# Minibinder mutants against D,D-heptose 1,7-bisphosphate phosphatase

Target, bacterial D,D-heptose 1,7-bisphosphate phosphatase: MFPASSQDQAAPRPAVFIDRDGTLNVEVGYLHRPEDVVLVPGAAQALARLNALGIPVVVVTNQSGIGKGRYGWDEFHAVMDRIAELLAPHGARMDAIYAAPHHERGQGDYAHPDHPDRKPNPGMLIRAAEEHGLDLARSWMVGDKALDLEAGRNAGCRSALVRTGYGSQVDGALADLVAADLPEAVDRILAGGLR

Starting binder, 84 residues: MAKGLYEIRFPKNYFYVMILPNDPVFTEEEYKEMLKIVEKESGEDRRELKRILRIIYRAYSTGSPSAMYLHVTPSVAERLKKVQ

Modelled complex:
Amino acid sequence: MFPASSQDQAAPRPAVFIDRDGTLNVEVGYLHRPEDVVLVPGAAQALARLNALGIPVVVVTNQSGIGKGRYGWDEFHAVMDRIAELLAPHGARMDAIYAAPHHERGQGDYAHPDHPDRKPNPGMLIRAAEEHGLDLARSWMVGDKALDLEAGRNAGCRSALVRTGYGSQVDGALADLVAADLPEAVDRILAGGLR
Amino acid sequence: MAKGLYEIRFPKNYFYVMILPNDPVFTEEEYKEMLKIVEKESGEDRRELKRILRIIYRAYSTGSPSAMYLHVTPSVAERLKKVQ
């Protein structure tokens, strides 16, 4: 284990953690074909704003379809390549992506009743913070499902619920912030300051 | 699943480094050798390469529990190809 040198590092930075399906892209269920990728309107511009401000954007996604054998890592790559392609004209990027294939009904090594990286467990967020020097207490987890909000809370982040995807079905009292979509969530996160 | 240290994917405008769950990555000797290559670089490229190699080594030493993609610039991607 090789932690960053405290002598050479800036203080940990706040980040914005983002769910993929239903938050960044339109929810279609078991998305595995690049031609089915549709970004939430304004999402690319929202990421570009975060990128321009030097705020790390980290995608954290449960991918149980891989664990269950419905599609594989090659399909996941094609989808992520397509998302990156759609972001590029706006000067937007994802700084890191974490994908957990684990599920209780998974196949082989992916079978796990409650894997630490499968949201609502915070493992992907905690690992990202360690690897990228992130201050979780000043960071946000943005998602459209209760499990996203809970993963954020379990990691010590603030949470933002978006009403895209499954977000209309989620109790807004579970989140620190409720927004119509990712662009509004980003606007309000930035207006409140990332302290 | 691909065999090797990691797989670099090159979307049209951006580069990503991917680490798959349970992929073999580096021995400690290989990591040290790559650090020697990194030390020959300078500036921001050196700093970014050191960070990426530390992340890869940790994933290898403990087993990455999930797939991980890291955004890299074309300059950094070229350096990383030398270790594949």

The site centres on a target strand, Ala96 to Ala100. The binder's third strand lies alongside it, making backbone hydrogen bonds to target Asp95, Ile97 and Ala99. Target loops and two helices flank this pairing, one helix carrying Trp73, His77 and Glu85, the other Arg127, Glu131 and His132.

All structures and outcomes here are computed rather than measured, so real binding may differ. Each mutation is made in the baseline, the best binder so far, and judged against it.

## p.Ser66Gly

Ser66, in the loop before the binder's third strand, hydrogen-bonds to target Asp117. Given p.Ser66Gly, the model expects diminished binding. The mutant cannot be placed reliably on the target. Glycine removes the hydroxyl and probably loosens the loop.

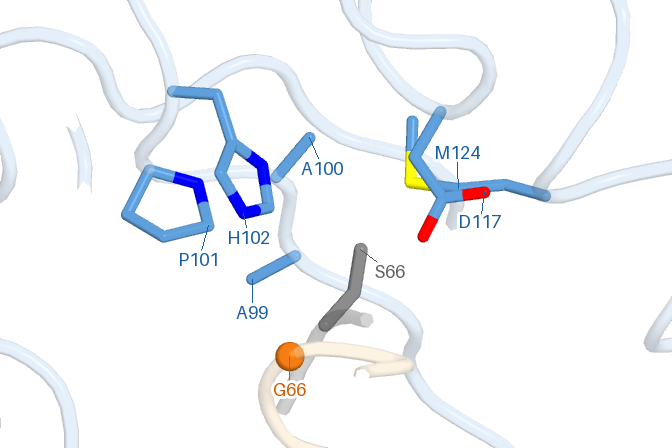
The p.Ser66Gly site, with the old side chain in gray, the new residue in orange, and target residues including His102 and Asp117 in blue. Dashes in these pictures mark polar contacts in a single prediction; the text goes by what most predictions agree on, which may be fewer bonds.

## p.Arg58His

Arg58, on the binder's second helix, only grazes target Glu130 and Glu131. Incorporating p.Arg58His is predicted to leave affinity about the same. Histidine rests against target Arg127, while binder Tyr31 leaves target Phe2. This looks like an exchange of peripheral contacts, and the baseline stays.

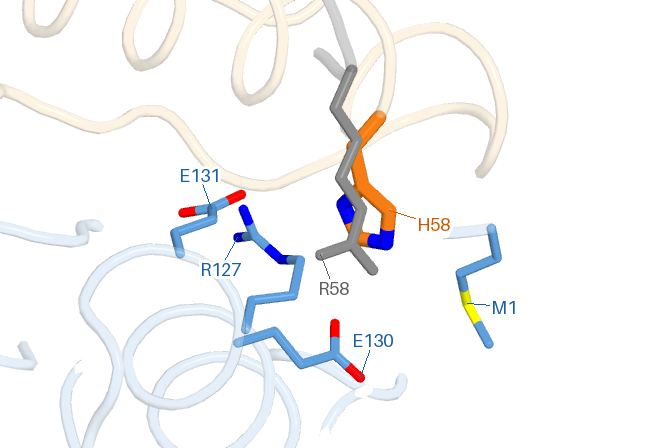
The p.Arg58His site with target Arg127, Glu130 and Glu131.

## p.His71Thr

His71, on the third strand, lies against target Arg93 and Asp95 and pairs with the latter's backbone. If p.His71Thr goes ahead, the baseline is expected to remain the better binder. No dependable bound arrangement emerges. The short, branched threonine may cover too little of this target loop.

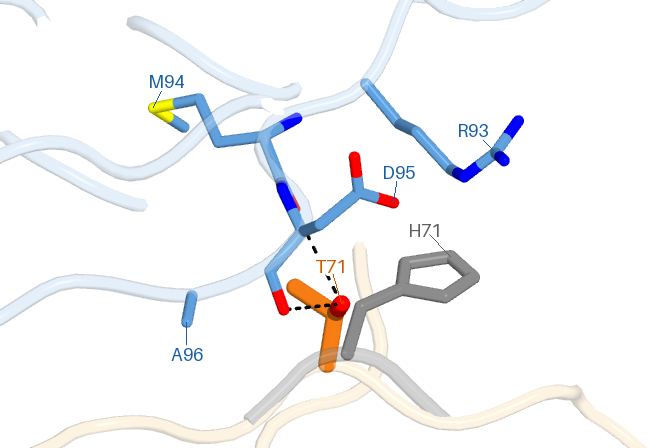
The p.His71Thr site with target Arg93 and Asp95.

## p.Pro65Tyr

Binder loop residue Pro65 touches target His115, Asp117 and Arg127, and its backbone hydrogen-bonds to His102. Predicted binding, given p.Pro65Tyr, stays roughly level, so proline remains.

Tyrosine keeps the Arg127 contact and hydrogen-bonds to target Glu131. Binder Tyr14 and Ser66 gain packing, while Met18, Tyr31 and Tyr57 lose some. The changes plausibly cancel.

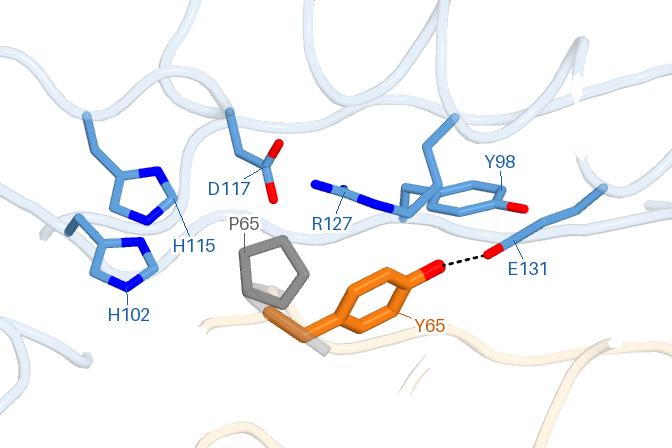
The p.Pro65Tyr site with target His102, Arg127 and Glu131.

## p.Ala67Thr

Ala67, on the third strand, touches target Trp73 and pairs with the backbone of Ala99. Given p.Ala67Thr, the model expects weaker binding. The mutant's placement is uncertain. A branched side chain may crowd Trp73 and disturb the strand pairing.

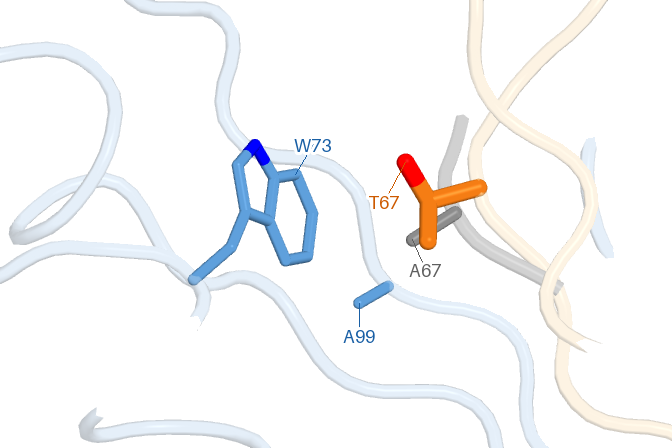
The p.Ala67Thr site with target Trp73 and Ala99.

## p.Met68His

Met68, next along the strand, contacts target Tyr98 and Glu131. Incorporating p.Met68His is predicted to reduce affinity. No convincing complex forms in the model. The polar imidazole probably suits Tyr98 less well than a hydrophobic chain does.

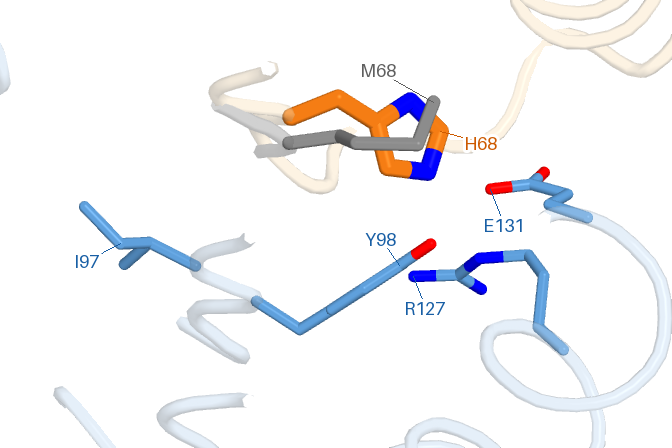
The p.Met68His site with target Tyr98 and Glu131.

## p.Met68Ile

The same Met68, against target Tyr98 and Glu131, now becomes isoleucine. If p.Met68Ile goes ahead, the baseline is expected to be outperformed as a binder, so the mutation is carried forward.

Ile68 keeps only the Tyr98 contact, and binder Tyr31 leaves target Phe2. The contacts alone do not explain the gain. Isoleucine, hydrophobic and partial to strands, may steady the pairing.

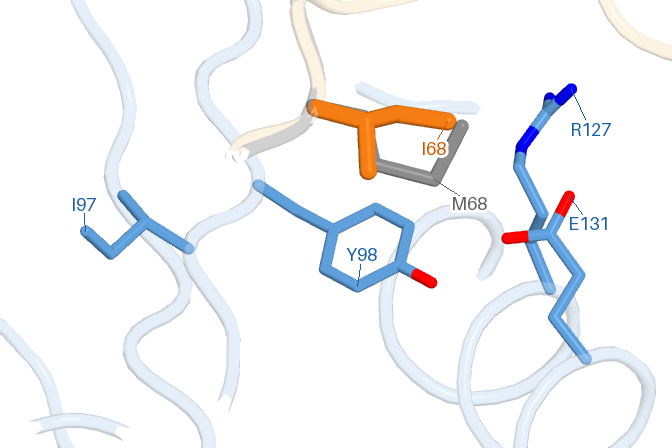
The p.Met68Ile site with target Tyr98 and Glu131.

## p.Val72Trp

Val72, on the third strand, has no persistent contact with the target. Predicted binding, given p.Val72Trp, drops sharply. The model cannot settle on a bound position. The bulky indole may disrupt the binder's own packing.

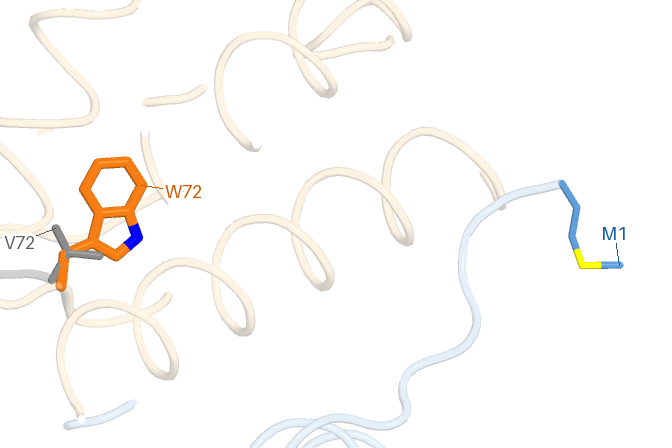
The p.Val72Trp site with target Met1.

## p.Val72Ile

Val72, without a regular target partner, now becomes isoleucine. Given p.Val72Ile, the model expects improved binding, and this mutant becomes the baseline. Ile72 makes no lasting target contact either, so the effect seems indirect. One extra carbon may fill space within the binder that cannot hold tryptophan.

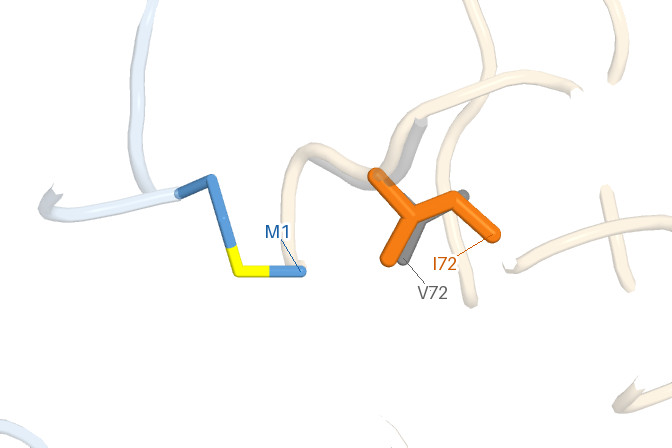
The p.Val72Ile site with target Met1.

## p.Ile55Arg

Ile55, on the second helix, leans on target Glu131. Incorporating p.Ile55Arg is predicted to reduce affinity greatly. The mutant has no reliable docking position. Although arginine could in principle pair with glutamate, compact hydrophobic packing appears to matter more here.

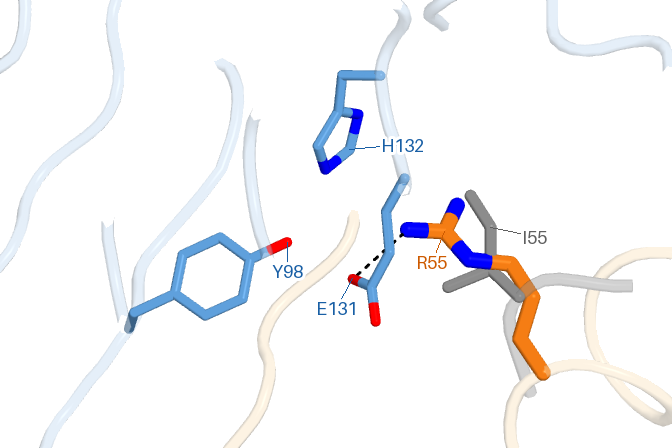
The p.Ile55Arg site with target Tyr98, Glu131 and His132.

## p.Glu48Asp

Glu48, earlier on that helix, makes no consistent target contact. If p.Glu48Asp goes ahead, the baseline is predicted to be the better binder.

Asp48 also lacks a partner, yet the binder shifts. Its Met18 moves from target His77 to Trp73, and its Tyr14 and Pro21 lose packing. Binder Arg51 settles against target His132 but nears the like-charged Arg13. Aspartate's lower helix preference may underlie the movement.

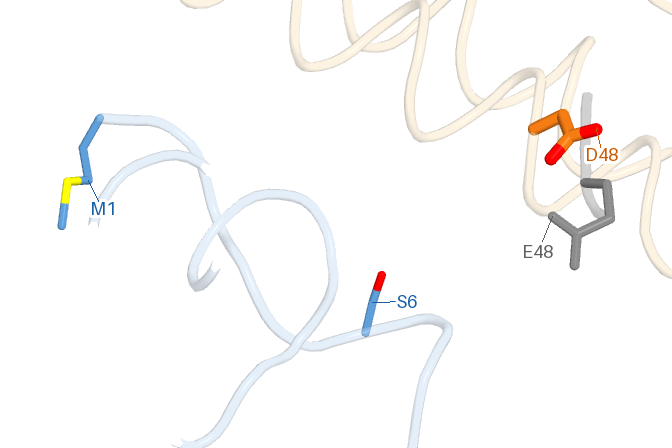
The p.Glu48Asp site with target Met1 and Ser6.

## p.His71Ile

His71 contacts target Arg93 and Asp95 and contributes to the strand pairing. Modelled binding, given p.His71Ile, drops steeply.

Isoleucine touches target Met94 and Asp95 but loses Arg93 and the backbone hydrogen bond. Binder Lys12, Tyr14 and Met18 also lose contacts. Together with the threonine mutant, this suggests that β-branched side chains substitute poorly for the flat ring.

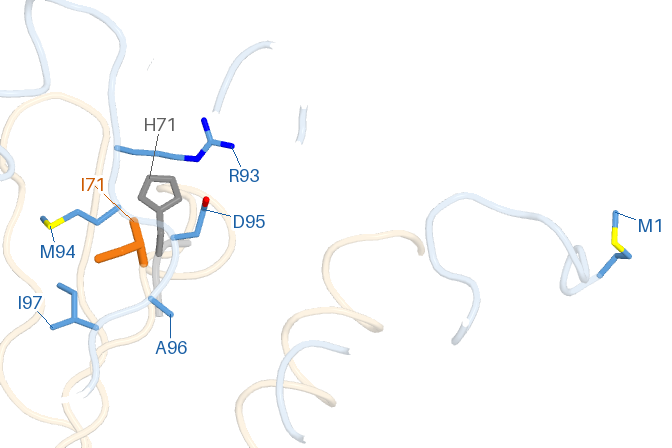
The p.His71Ile site with target Arg93, Met94 and Asp95.

## p.Ser66Asp

Ser66, the hydrogen-bond partner of target Asp117, now becomes aspartate. Given p.Ser66Asp, the model expects greatly diminished binding.

Asp66 forms a salt bridge with target Arg127 but sits close to the negative Asp117. The binder shifts, losing hydrogen bonds to target Ala92 and His102 and the contact between its Pro21 and target Trp73. Repulsion probably compounds the loss of the hydroxyl.

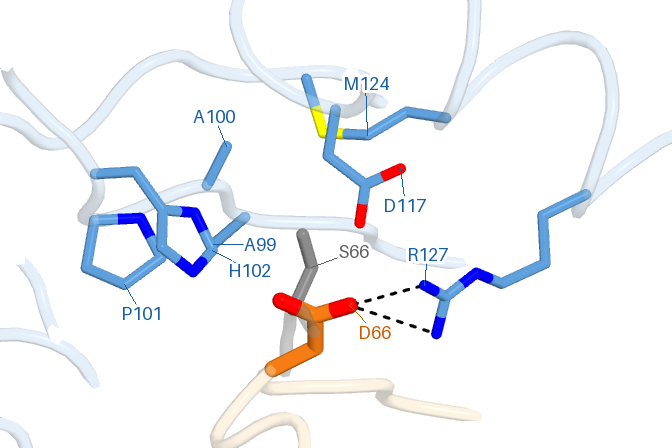
The p.Ser66Asp site with target His102, Asp117 and Arg127.

## p.Leu70Ser

Leu70, on the third strand, only brushes target Asp95, Ala96 and His132. Incorporating p.Leu70Ser is predicted to cut affinity severely. No well-defined complex results. Such light contacts hardly explain the loss, so leucine may instead anchor the strand in the binder's hydrophobic core.

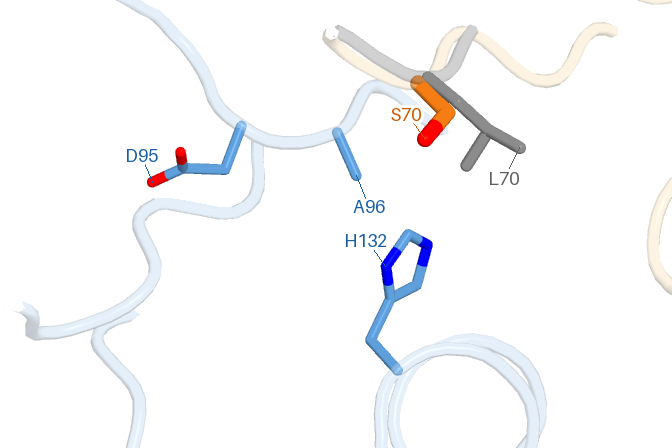
The p.Leu70Ser site with target Asp95, Ala96 and His132.

## p.Pro65Lys

Pro65 hydrogen-bonds through its backbone to target His102 and touches His115, Asp117 and Arg127. If p.Pro65Lys goes ahead, the baseline is expected to be far outperformed as a binder. The mutation is carried forward.

Lysine lies along target His102, Asp109 and Tyr110, forming a salt bridge with Asp109. Elsewhere, binder Pro11 meets target Glu85, and binder Tyr14 gains target Leu87 while moving its hydrogen bond from the backbone of Ala92 to that of Met94. Binder Arg9 and Pro21 lose packing. The new charge pair, which neither proline nor tyrosine can offer, likely drives the gain.

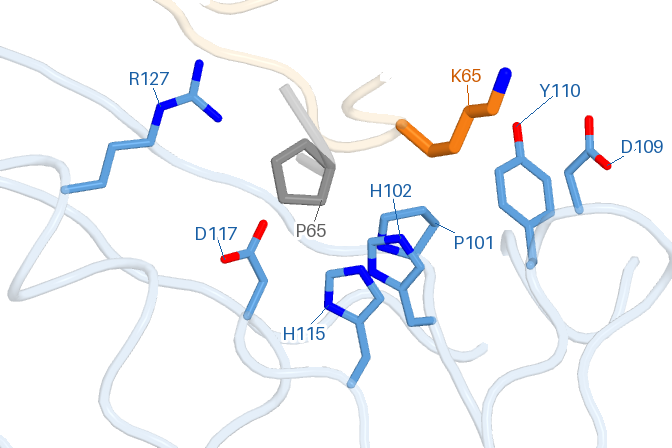
The p.Pro65Lys site with target His102, Asp109 and Tyr110.

## p.Arg51Lys

Arg51, on the second helix, hydrogen-bonds to target His132. Computed binding, given p.Arg51Lys, stays about level. Lysine preserves the bond and also rests against His132, so either long, basic donor seems adequate. The baseline keeps arginine.

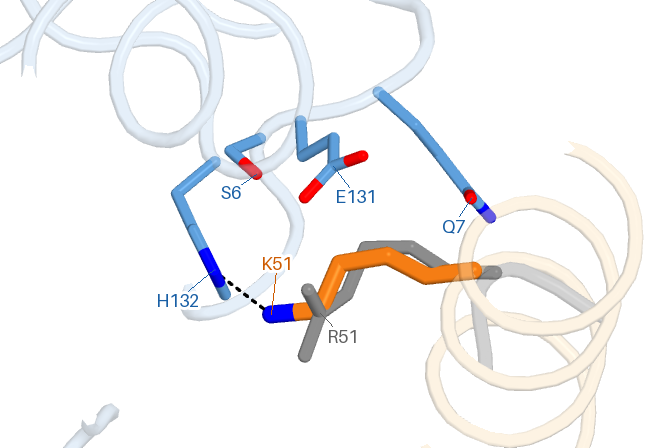
The p.Arg51Lys site with target Glu131 and His132.

## p.Ile55Lys

Ile55, in contact with target Glu131, now becomes lysine. Given p.Ile55Lys, the model expects much weaker binding. It finds no trustworthy placement. As with arginine, a long, charged side chain probably cannot replace the nonpolar packing.

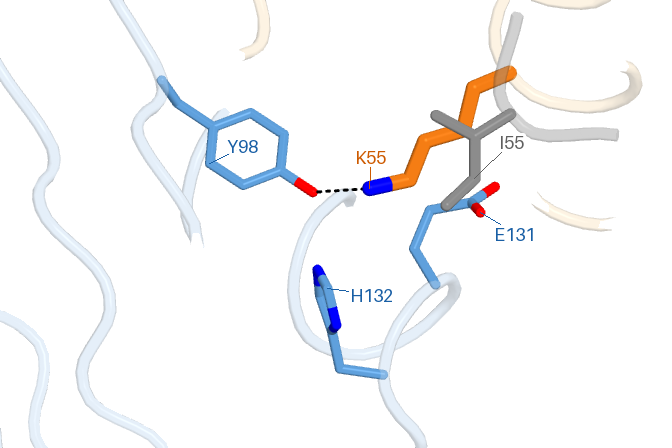
The p.Ile55Lys site with target Tyr98, Glu131 and His132.

## p.Lys12Arg

Lys12, in the loop after the binder's first strand, rests on target Glu85. Incorporating p.Lys12Arg is not predicted to alter affinity appreciably. Arginine keeps Glu85 and adds target Pro89, a contact perhaps too peripheral to matter. Lysine stays.

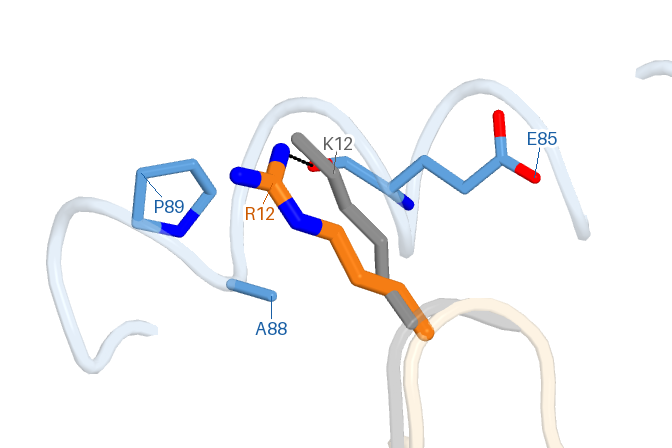
The p.Lys12Arg site with target Glu85, Ala88 and Pro89.

## The resulting binder

The best design combines p.Met68Ile, p.Val72Ile and p.Pro65Lys. It is predicted to bind far better than the starting binder, and its interface is modelled with confidence.

Final sequence: MAKGLYEIRFPKNYFYVMILPNDPVFTEEEYKEMLKIVEKESGEDRRELKRILRIIYRAYSTGSKSAIYLHITPSVAERLKKVQ

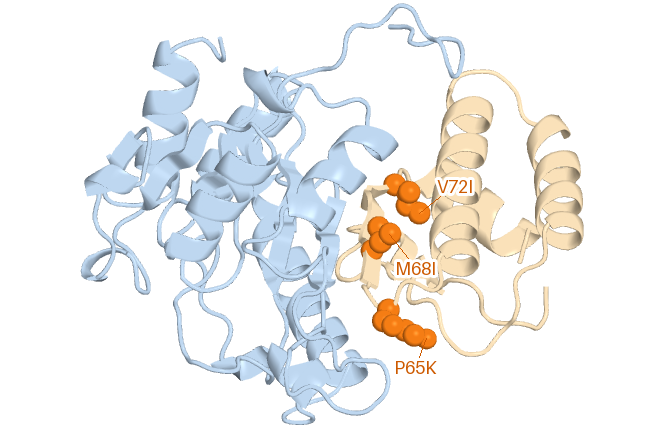
The final complex, with the target in pale blue, the binder in pale orange, and the side chains that differ from the start as orange spheres.

## What this target wants from a binder

The predictions favor a binder strand whose backbone pairs with target Ala99, Ile97 and Asp95 through positions 67, 69 and 71. Along it they prefer a small alanine at 67 beside target Trp73, a hydrophobic isoleucine at 68 against target Tyr98, and histidine at 71 against target Arg93. Binder Tyr69, which no mutant tests, contacts target Phe76, His77, Met80 and Ile97.

In the preceding loop, they favor lysine at 65 to reach target Asp109 and serine at 66 to hydrogen-bond with target Asp117. On the second helix, they favor nonpolar Ile55 and accept arginine or lysine at 51. Binder Leu70 and Ile72 appear to give aliphatic support despite little or no target contact. Binder Arg9, Tyr14, Tyr16, Met18 and Leu20 cover the target helix bearing Trp73 and Asp81, though their preferences are untested. Positions 12 and 58 each tolerate the one replacement tried.

The predictions disfavor positive charge at 55, glycine or aspartate at 66, threonine at 67, polar replacements at 68 and 70, β-branched residues at 71, tryptophan at 72 and aspartate at 48. A nearby opposite charge is not enough to justify a charged side chain: it seems to help only where it neither displaces hydrophobic packing nor meets a like charge.